# Side-chain swaps in a minibinder against an ascorbate-specific EIIA protein

The starting design is a 67-residue helical minibinder set against the EIIA component of an ascorbate-specific phosphotransferase system from Bacillales.

Target: MLHELITRDTIVLKEEVRNWKEAIQYASEPLLKKGWIEPEYVKAMIHIIETLGPYVVLTPHVAIAHARPDAGVNRLSMSLLRLKKSVSFGRGQEVHLIIILAAIDQKLHLHALSDLSQLLSEEKNIERMIHTEKIEEIEELIHQYSRKQCN

Starting binder: SIIELFQEVIDLIDEIIEALKKLGDKEGVADLKLYRILVIAYMDDEEALEESRKEMKKKFKEVKKKQ

From the binder's first helix, Ile3, Phe6, Ile10 and Asp11 meet the target's Thr51, Leu52 and Tyr55. From the second, Leu34, Ile37, Ile40, Ala41 and Tyr42 reach target Ser117, Leu58, Val56, His66 and Gln106, respectively. Just beyond, Met43 rests on target Ile48 and Leu52.

All structures and changes in binding here are computed, not measured. Each mutant is built on, and compared with, the best design so far. Swapped residues always belong to the binder.

## Alanine in place of Ile3, arginine in place of Gln7

In the first helix, Ile3 rests on target Thr51 and Gln7 grazes Tyr55. The pair is predicted to be neutral and is set aside. Ala3 has no lasting contact and Arg7 only brushes Thr51, suggesting that Ile3 contributes little.

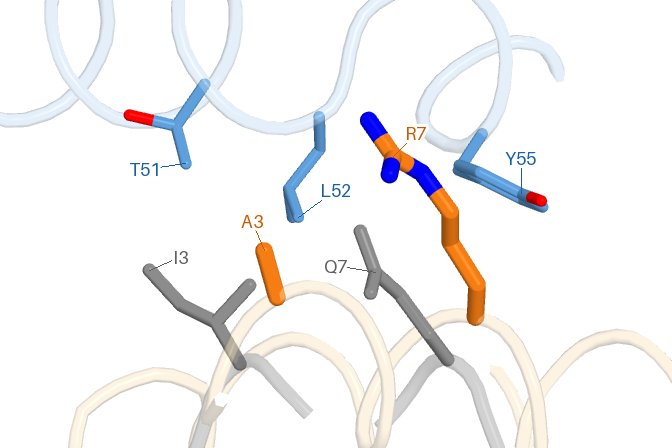
Ala3 and Arg7 near target Thr51, Leu52 and Tyr55, with old side chains gray, new ones orange and target residues blue. These views use one predicted model apiece and draw its polar contacts as dashes; the text goes by what most predictions agree on, which may be fewer bonds.

## Valine in place of Ile16, glycine in place of Ala41

Ile16 makes no stable target contact, while Ala41 forms a backbone hydrogen bond with target His66. Predicted affinity is about unchanged, and neither swap is kept. The mutant's placement on the target is uncertain, so no structural explanation can be trusted.

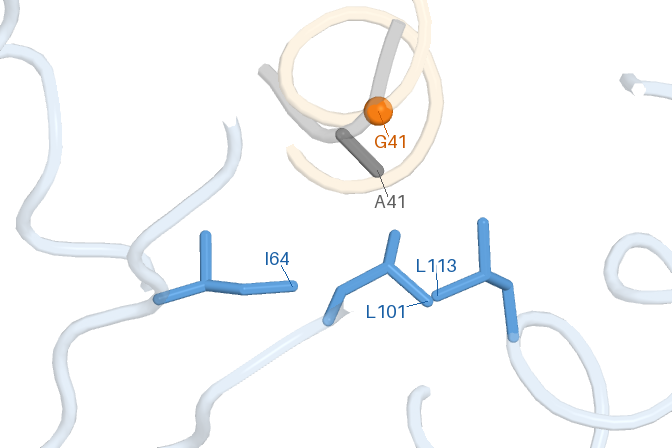
Glycine in place of Ala41, overlaid on the earlier pose, with target Ile64, Leu101 and Leu113.

## Phenylalanine in place of Lys33

Lys33, in the second helix, has no settled partner on the target. The swap is predicted to strengthen binding and is carried forward. Phe33 nestles against target Leu58, Thr59, Ser117, Leu120 and Ser121, while the binder's Ala30 and Arg36 gain contacts too. The ring probably buries a largely uncharged patch that a flexible, charged lysine leaves unused.

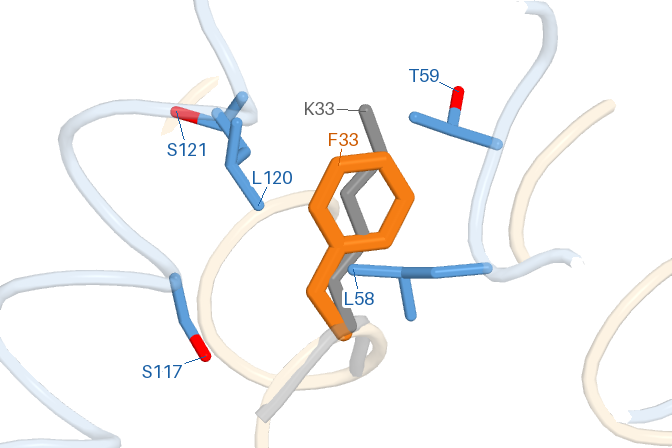
Phenylalanine in place of Lys33 among target Leu58, Thr59 and Leu120, with the old binder overlaid on the new pose.

## Lysine in place of Gln7, valine in place of Leu34

Gln7 now lies against target Tyr55, and Leu34 touches Leu113 and Ser114, with a backbone hydrogen bond to Ser117. Predicted affinity rises, and both swaps stay. Lys7 retains Tyr55 and Val34 retains Leu113, while binder Ala30 reaches Ser117 and Ile37 gains a backbone hydrogen bond to His66. The shorter valine may let the helix settle, but neither swap can be credited alone.

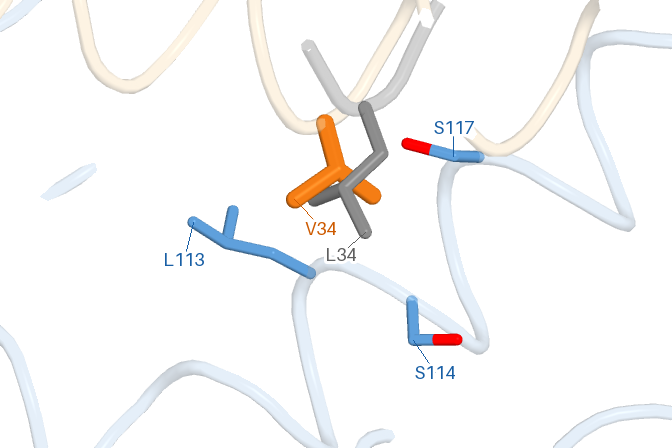
Valine in place of Leu34 beside target Leu113, Ser114 and Ser117.

## Alanine in place of Phe33

Phe33 covers the patch around target Leu58 and Leu120. This swap is predicted to be strongly deleterious and is dropped. Ala33 only skims Leu58 and Ser117, and binder Lys26 and Ala30 lose packing as well. A methyl group apparently cannot fill the ring's space.

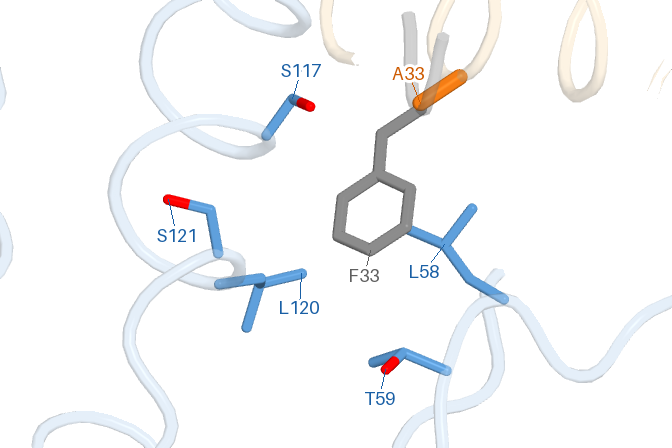
Alanine in place of Phe33, facing target Leu58, Ser117 and Leu120.

## Glutamate in place of Asp11, isoleucine in place of Phe33

Asp11 hydrogen-bonds to target Tyr55, and Phe33 spans Leu58 to Ser121. Predicted affinity falls, so both original residues remain. Glu11 preserves the bond and adds packing, whereas Ile33 hardly reaches Leu58 and Ser117. Position 33 is the likelier cause, suggesting that hydrophobicity without the ring's size and shape is insufficient.

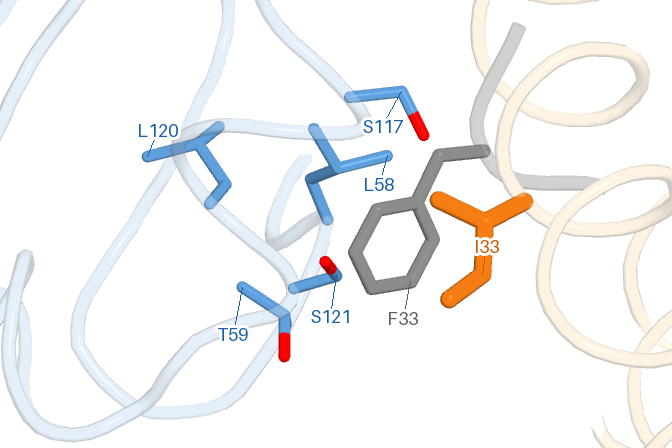
Isoleucine in place of Phe33 near target Leu58, Ser117 and Leu120.

## Methionine in place of Lys26, valine in place of Ile37

Lys26 forms a salt bridge with target Glu122, and Ile37 sits among Leu58, Ile64, His66 and Leu113. The mutant scores below the best design so far and is discarded. Met26 gives up the bridge, Val37 no longer reaches Leu58, and binder Ala30 loses its contacts. Thinner packing at 37 is a plausible cause, though the swaps cannot be separated.

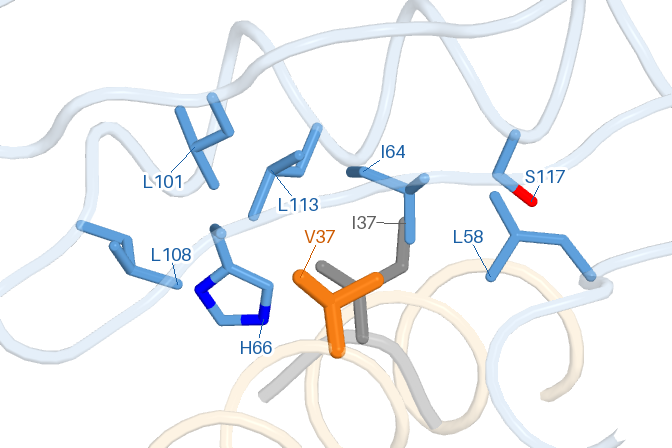
Valine in place of Ile37 among target Leu58, Ile64, His66 and Leu113.

## Tyrosine in place of Met43

Met43, in the loop after the second helix, leans on target Leu52. The swap is predicted to be neutral, and methionine stays. Tyr43 also reaches Ile48 and Thr51, but the binder's Asp11 hydrogen bond and Lys26 salt bridge disappear. Gains and losses may cancel.

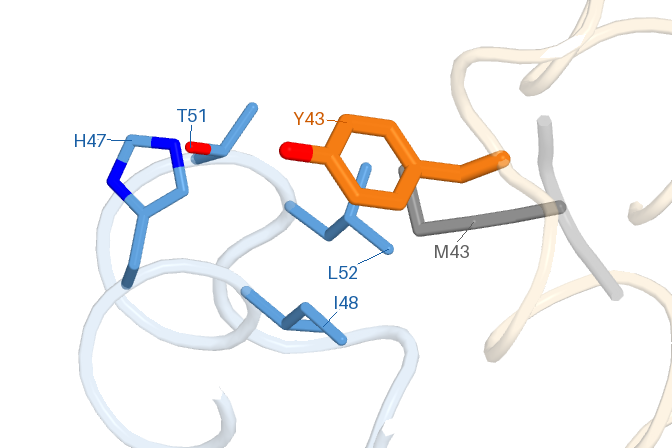
Tyrosine in place of Met43 beside target Ile48, Thr51 and Leu52.

## Alanine in place of Val34, isoleucine in place of Leu38

Val34 and Leu38 rest on target Leu113 and Leu110, respectively. Together the swaps are predicted to weaken binding, and they are not kept. Ala34 makes a backbone hydrogen bond to Ser117 but loses Leu113, and Ile38 only grazes the two leucines. Poorer nonpolar cover of this target helix probably outweighs the new bond.

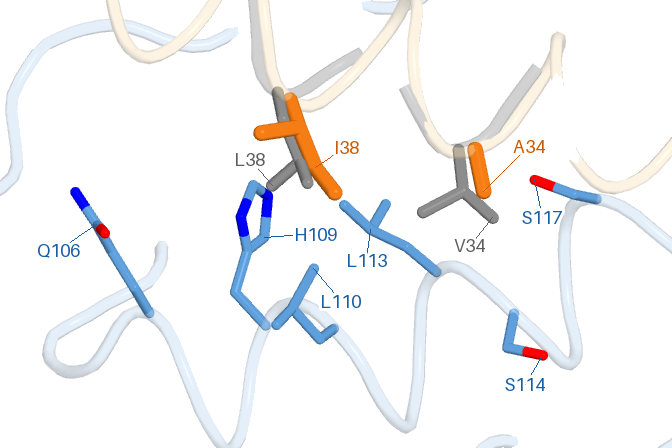
Ala34 and Ile38 opposite target Leu110, Leu113 and Ser117.

## Glutamine in place of Ala30

Ala30 lies close against target Ser117 and Gln118. With glutamine, predicted affinity is lower, so alanine remains. Gln30 merely brushes Gln118 and Ser121, and binder Lys26, Arg36 and Leu38 lose packing. Such scattered losses suggest that the longer side chain nudges the whole helix out of position.

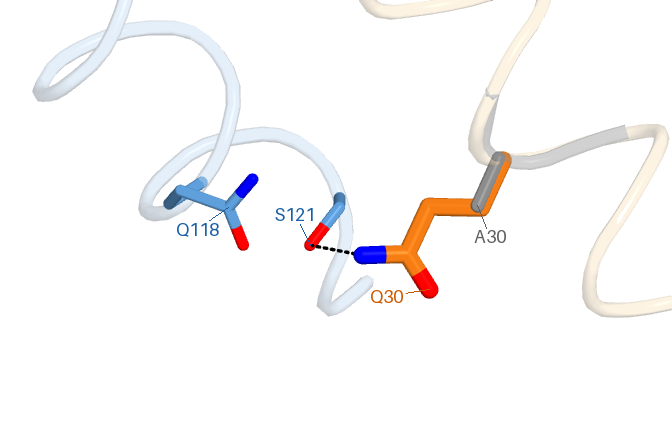
Glutamine in place of Ala30 near target Gln118 and Ser121, with the old binder overlaid on the new pose.

## Isoleucine in place of Arg36, glutamate in place of Leu38

Arg36 hydrogen-bonds to the backbone of target Tyr55 and Val57 and lies along Leu58, while Leu38 touches Leu110. Predicted affinity falls sharply, and the mutant is dropped. Isoleucine's side chain cannot donate those hydrogen bonds, and Glu38 brings a charge beside a leucine while making only glancing contacts. Either could be costly.

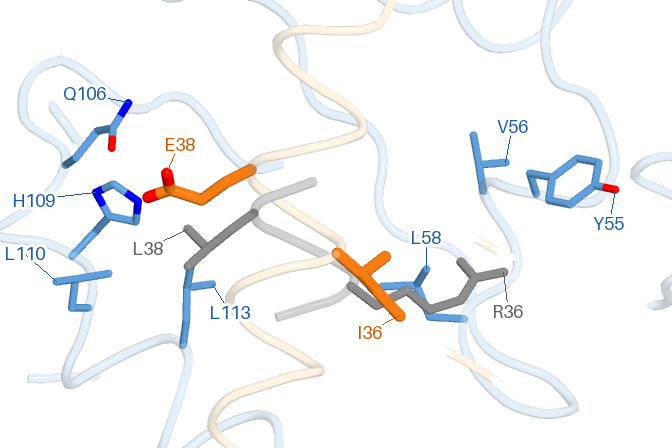
Ile36 and Glu38 with target Tyr55, Val56, Leu58 and Leu110.

## Tyrosine in place of Lys26

Lys26 pairs with target Glu122 at the edge of the interface. The swap is predicted to be beneficial and joins the best design so far. Tyr26 loses the salt bridge and scarcely touches Ser121, so the contacts do not explain the gain. Exposed salt bridges often contribute little, because water competes for both charges.

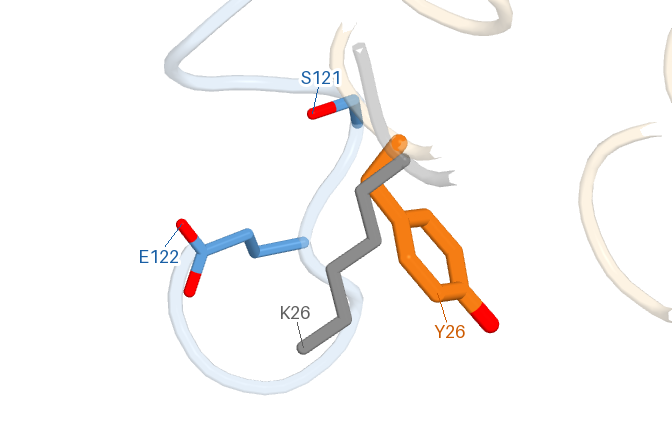
Tyrosine in place of Lys26 near target Ser121 and Glu122.

## Glutamine in place of Phe33

Phe33 still occupies the patch beside target Leu58 and Leu120. This mutant scores far below the best design so far and is set aside. Gln33 makes only faint contact with Leu58, Thr59 and Ser117, and binder Val29 loses Ser121. A polar amide seems a poor substitute for a broad nonpolar face.

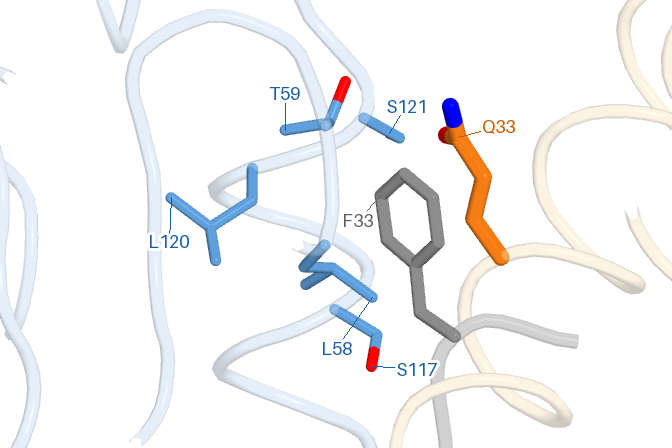
Glutamine in place of Phe33 near target Leu58, Thr59 and Ser117.

## Phenylalanine in place of Ile40, glycine in place of Ala41

Ile40 now touches target His66, and Ala41 grazes His66 and Arg68. Predicted affinity is higher, and both swaps are carried forward. Phe40 extends across Leu52, Val56 and His66, while Gly41 has no lasting contact and binder Phe6 and Ile37 give up some of theirs. The ring plausibly fills nonpolar space, perhaps with glycine making room, but it is never tested alone.

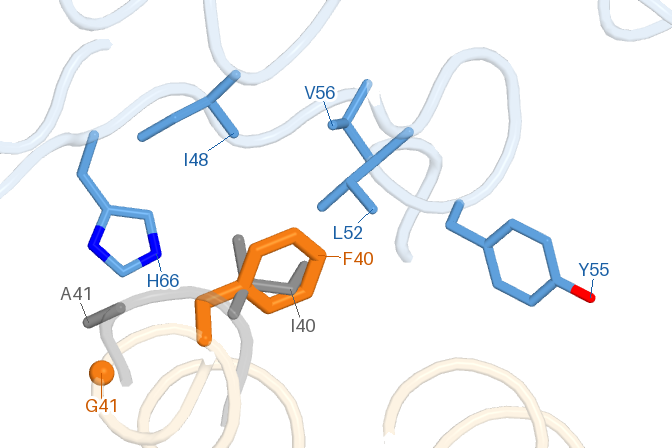
Phe40 and Gly41 beside target Leu52, Val56 and His66.

## Arginine in place of Lys21, lysine in place of Tyr26

Lys21 and Tyr26 lightly touch target Thr59 and Ser121, respectively. The pair is predicted to be neutral and is not adopted. Arg21 hydrogen-bonds to Thr59 and forms a salt bridge with Glu123, and Lys26 regains Glu122. These exposed pairings may add little, or may just offset the loss of tyrosine.

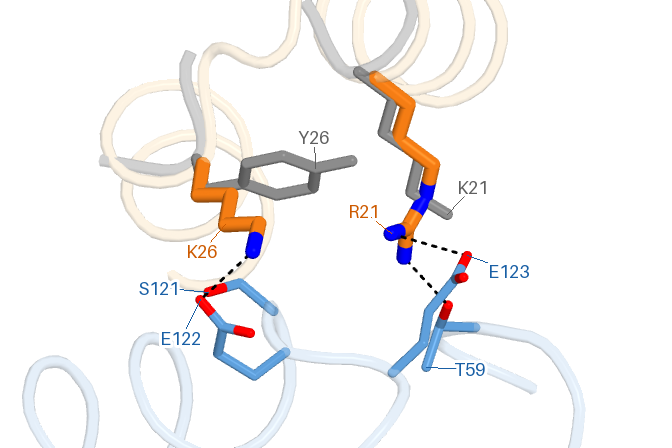
Arg21 and Lys26 with target Thr59, Glu122 and Glu123.

## Arginine in place of Lys21, isoleucine in place of Val29

Lys21 skims target Thr59, and Val29 rests on Ser121. Predicted affinity holds about level, leaving the best design so far unchanged. Arg21 again pairs with Glu123, and Ile29 keeps Ser121. An extra salt bridge at the rim appears to bring little.

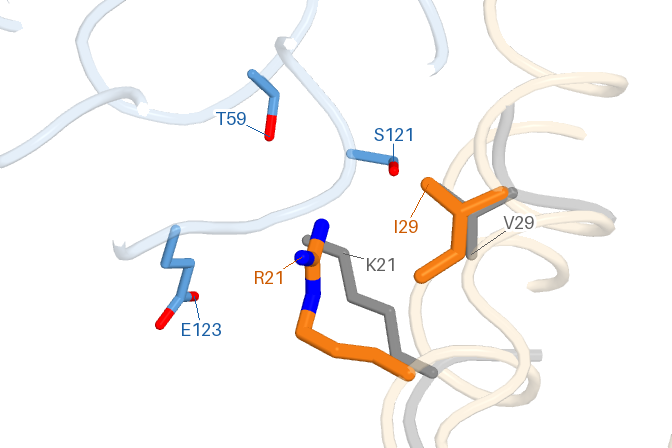
Arg21 and Ile29 near target Thr59, Ser121 and Glu123.

## Aspartate in place of Ile37

Ile37 now sits against target Ile64 and Leu113. The swap is predicted to be deleterious, and isoleucine stays. Asp37 hydrogen-bonds to His66 and still touches Leu113, but loses Ile64. The bond probably cannot repay the cost of stripping water from a charge among nonpolar residues.

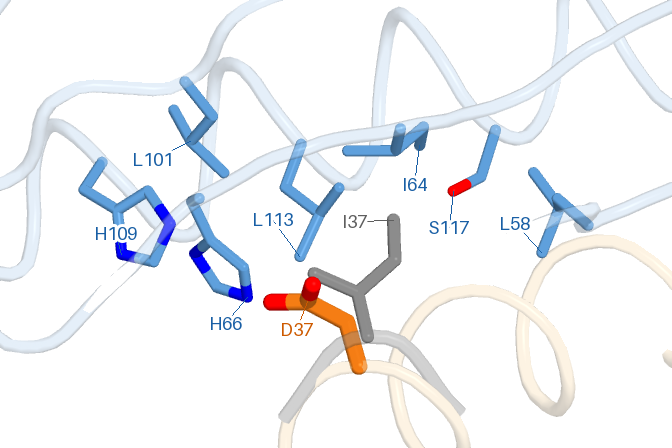
Aspartate in place of Ile37 among target Ile64, His66 and Leu113.

## Phenylalanine in place of Lys7, valine in place of Met43

Lys7 lies on target Tyr55 and Met43 on Leu52. The swaps are predicted to weaken binding and are discarded. Phe7 touches both Leu52 and Tyr55, while Val43 barely reaches Leu52. Valine may be too short, as the larger tyrosine is tolerated there, but an effect of the new ring cannot be excluded.

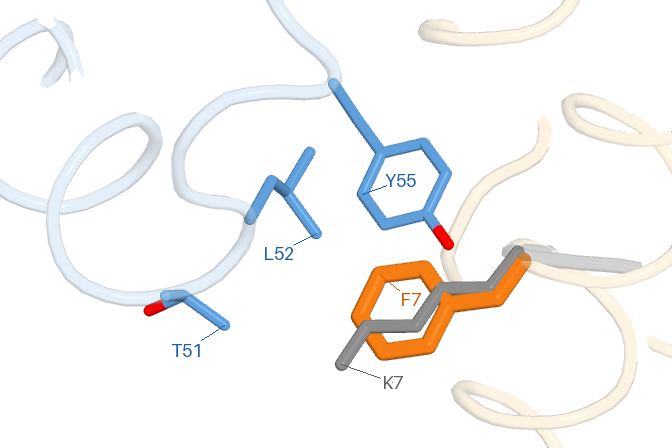
Phenylalanine in place of Lys7 beside target Thr51, Leu52 and Tyr55.

## What this target wants from a binder

The best design overall carries Lys7, Tyr26, Phe33, Val34, Phe40 and Gly41. Its predicted affinity is far higher than the starting design's, and its interface is modelled with confidence.

Final binder: SIIELFKEVIDLIDEIIEALKKLGDYEGVADLFVYRILVFGYMDDEEALEESRKEMKKKFKEVKKKQ

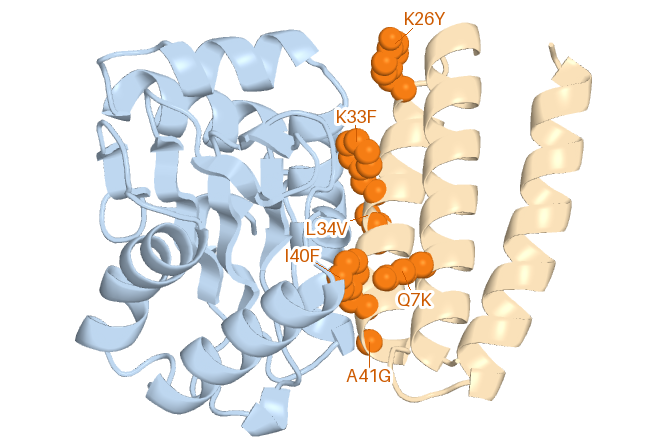
The final complex, with the target pale blue, the binder pale orange and changed side chains as orange spheres.

The predictions favor an interface carried by the binder's second helix. The clearest preference is for phenylalanine at 33, over target Leu58 and Leu120, where smaller or polar residues all fare less well. Phe40, paired with Gly41, covers target Leu52, Val56 and His66. Between the rings, the favored designs keep nonpolar Val34, Ile37 and Leu38 against target Leu110, Leu113 and Ile64, with Arg36 bonding to the target's backbone. Position 30 seems to need a small side chain.

Around this core, binder Lys7, Ile10 and Asp11 hold target Tyr55, while Phe6 and Met43 meet Leu52. Tyrosine is favored at 26, for unclear reasons. The predictions argue against crowding position 30, trimming the nonpolar core or placing acidic residues within it, and they show little reward for extra salt bridges at the rim.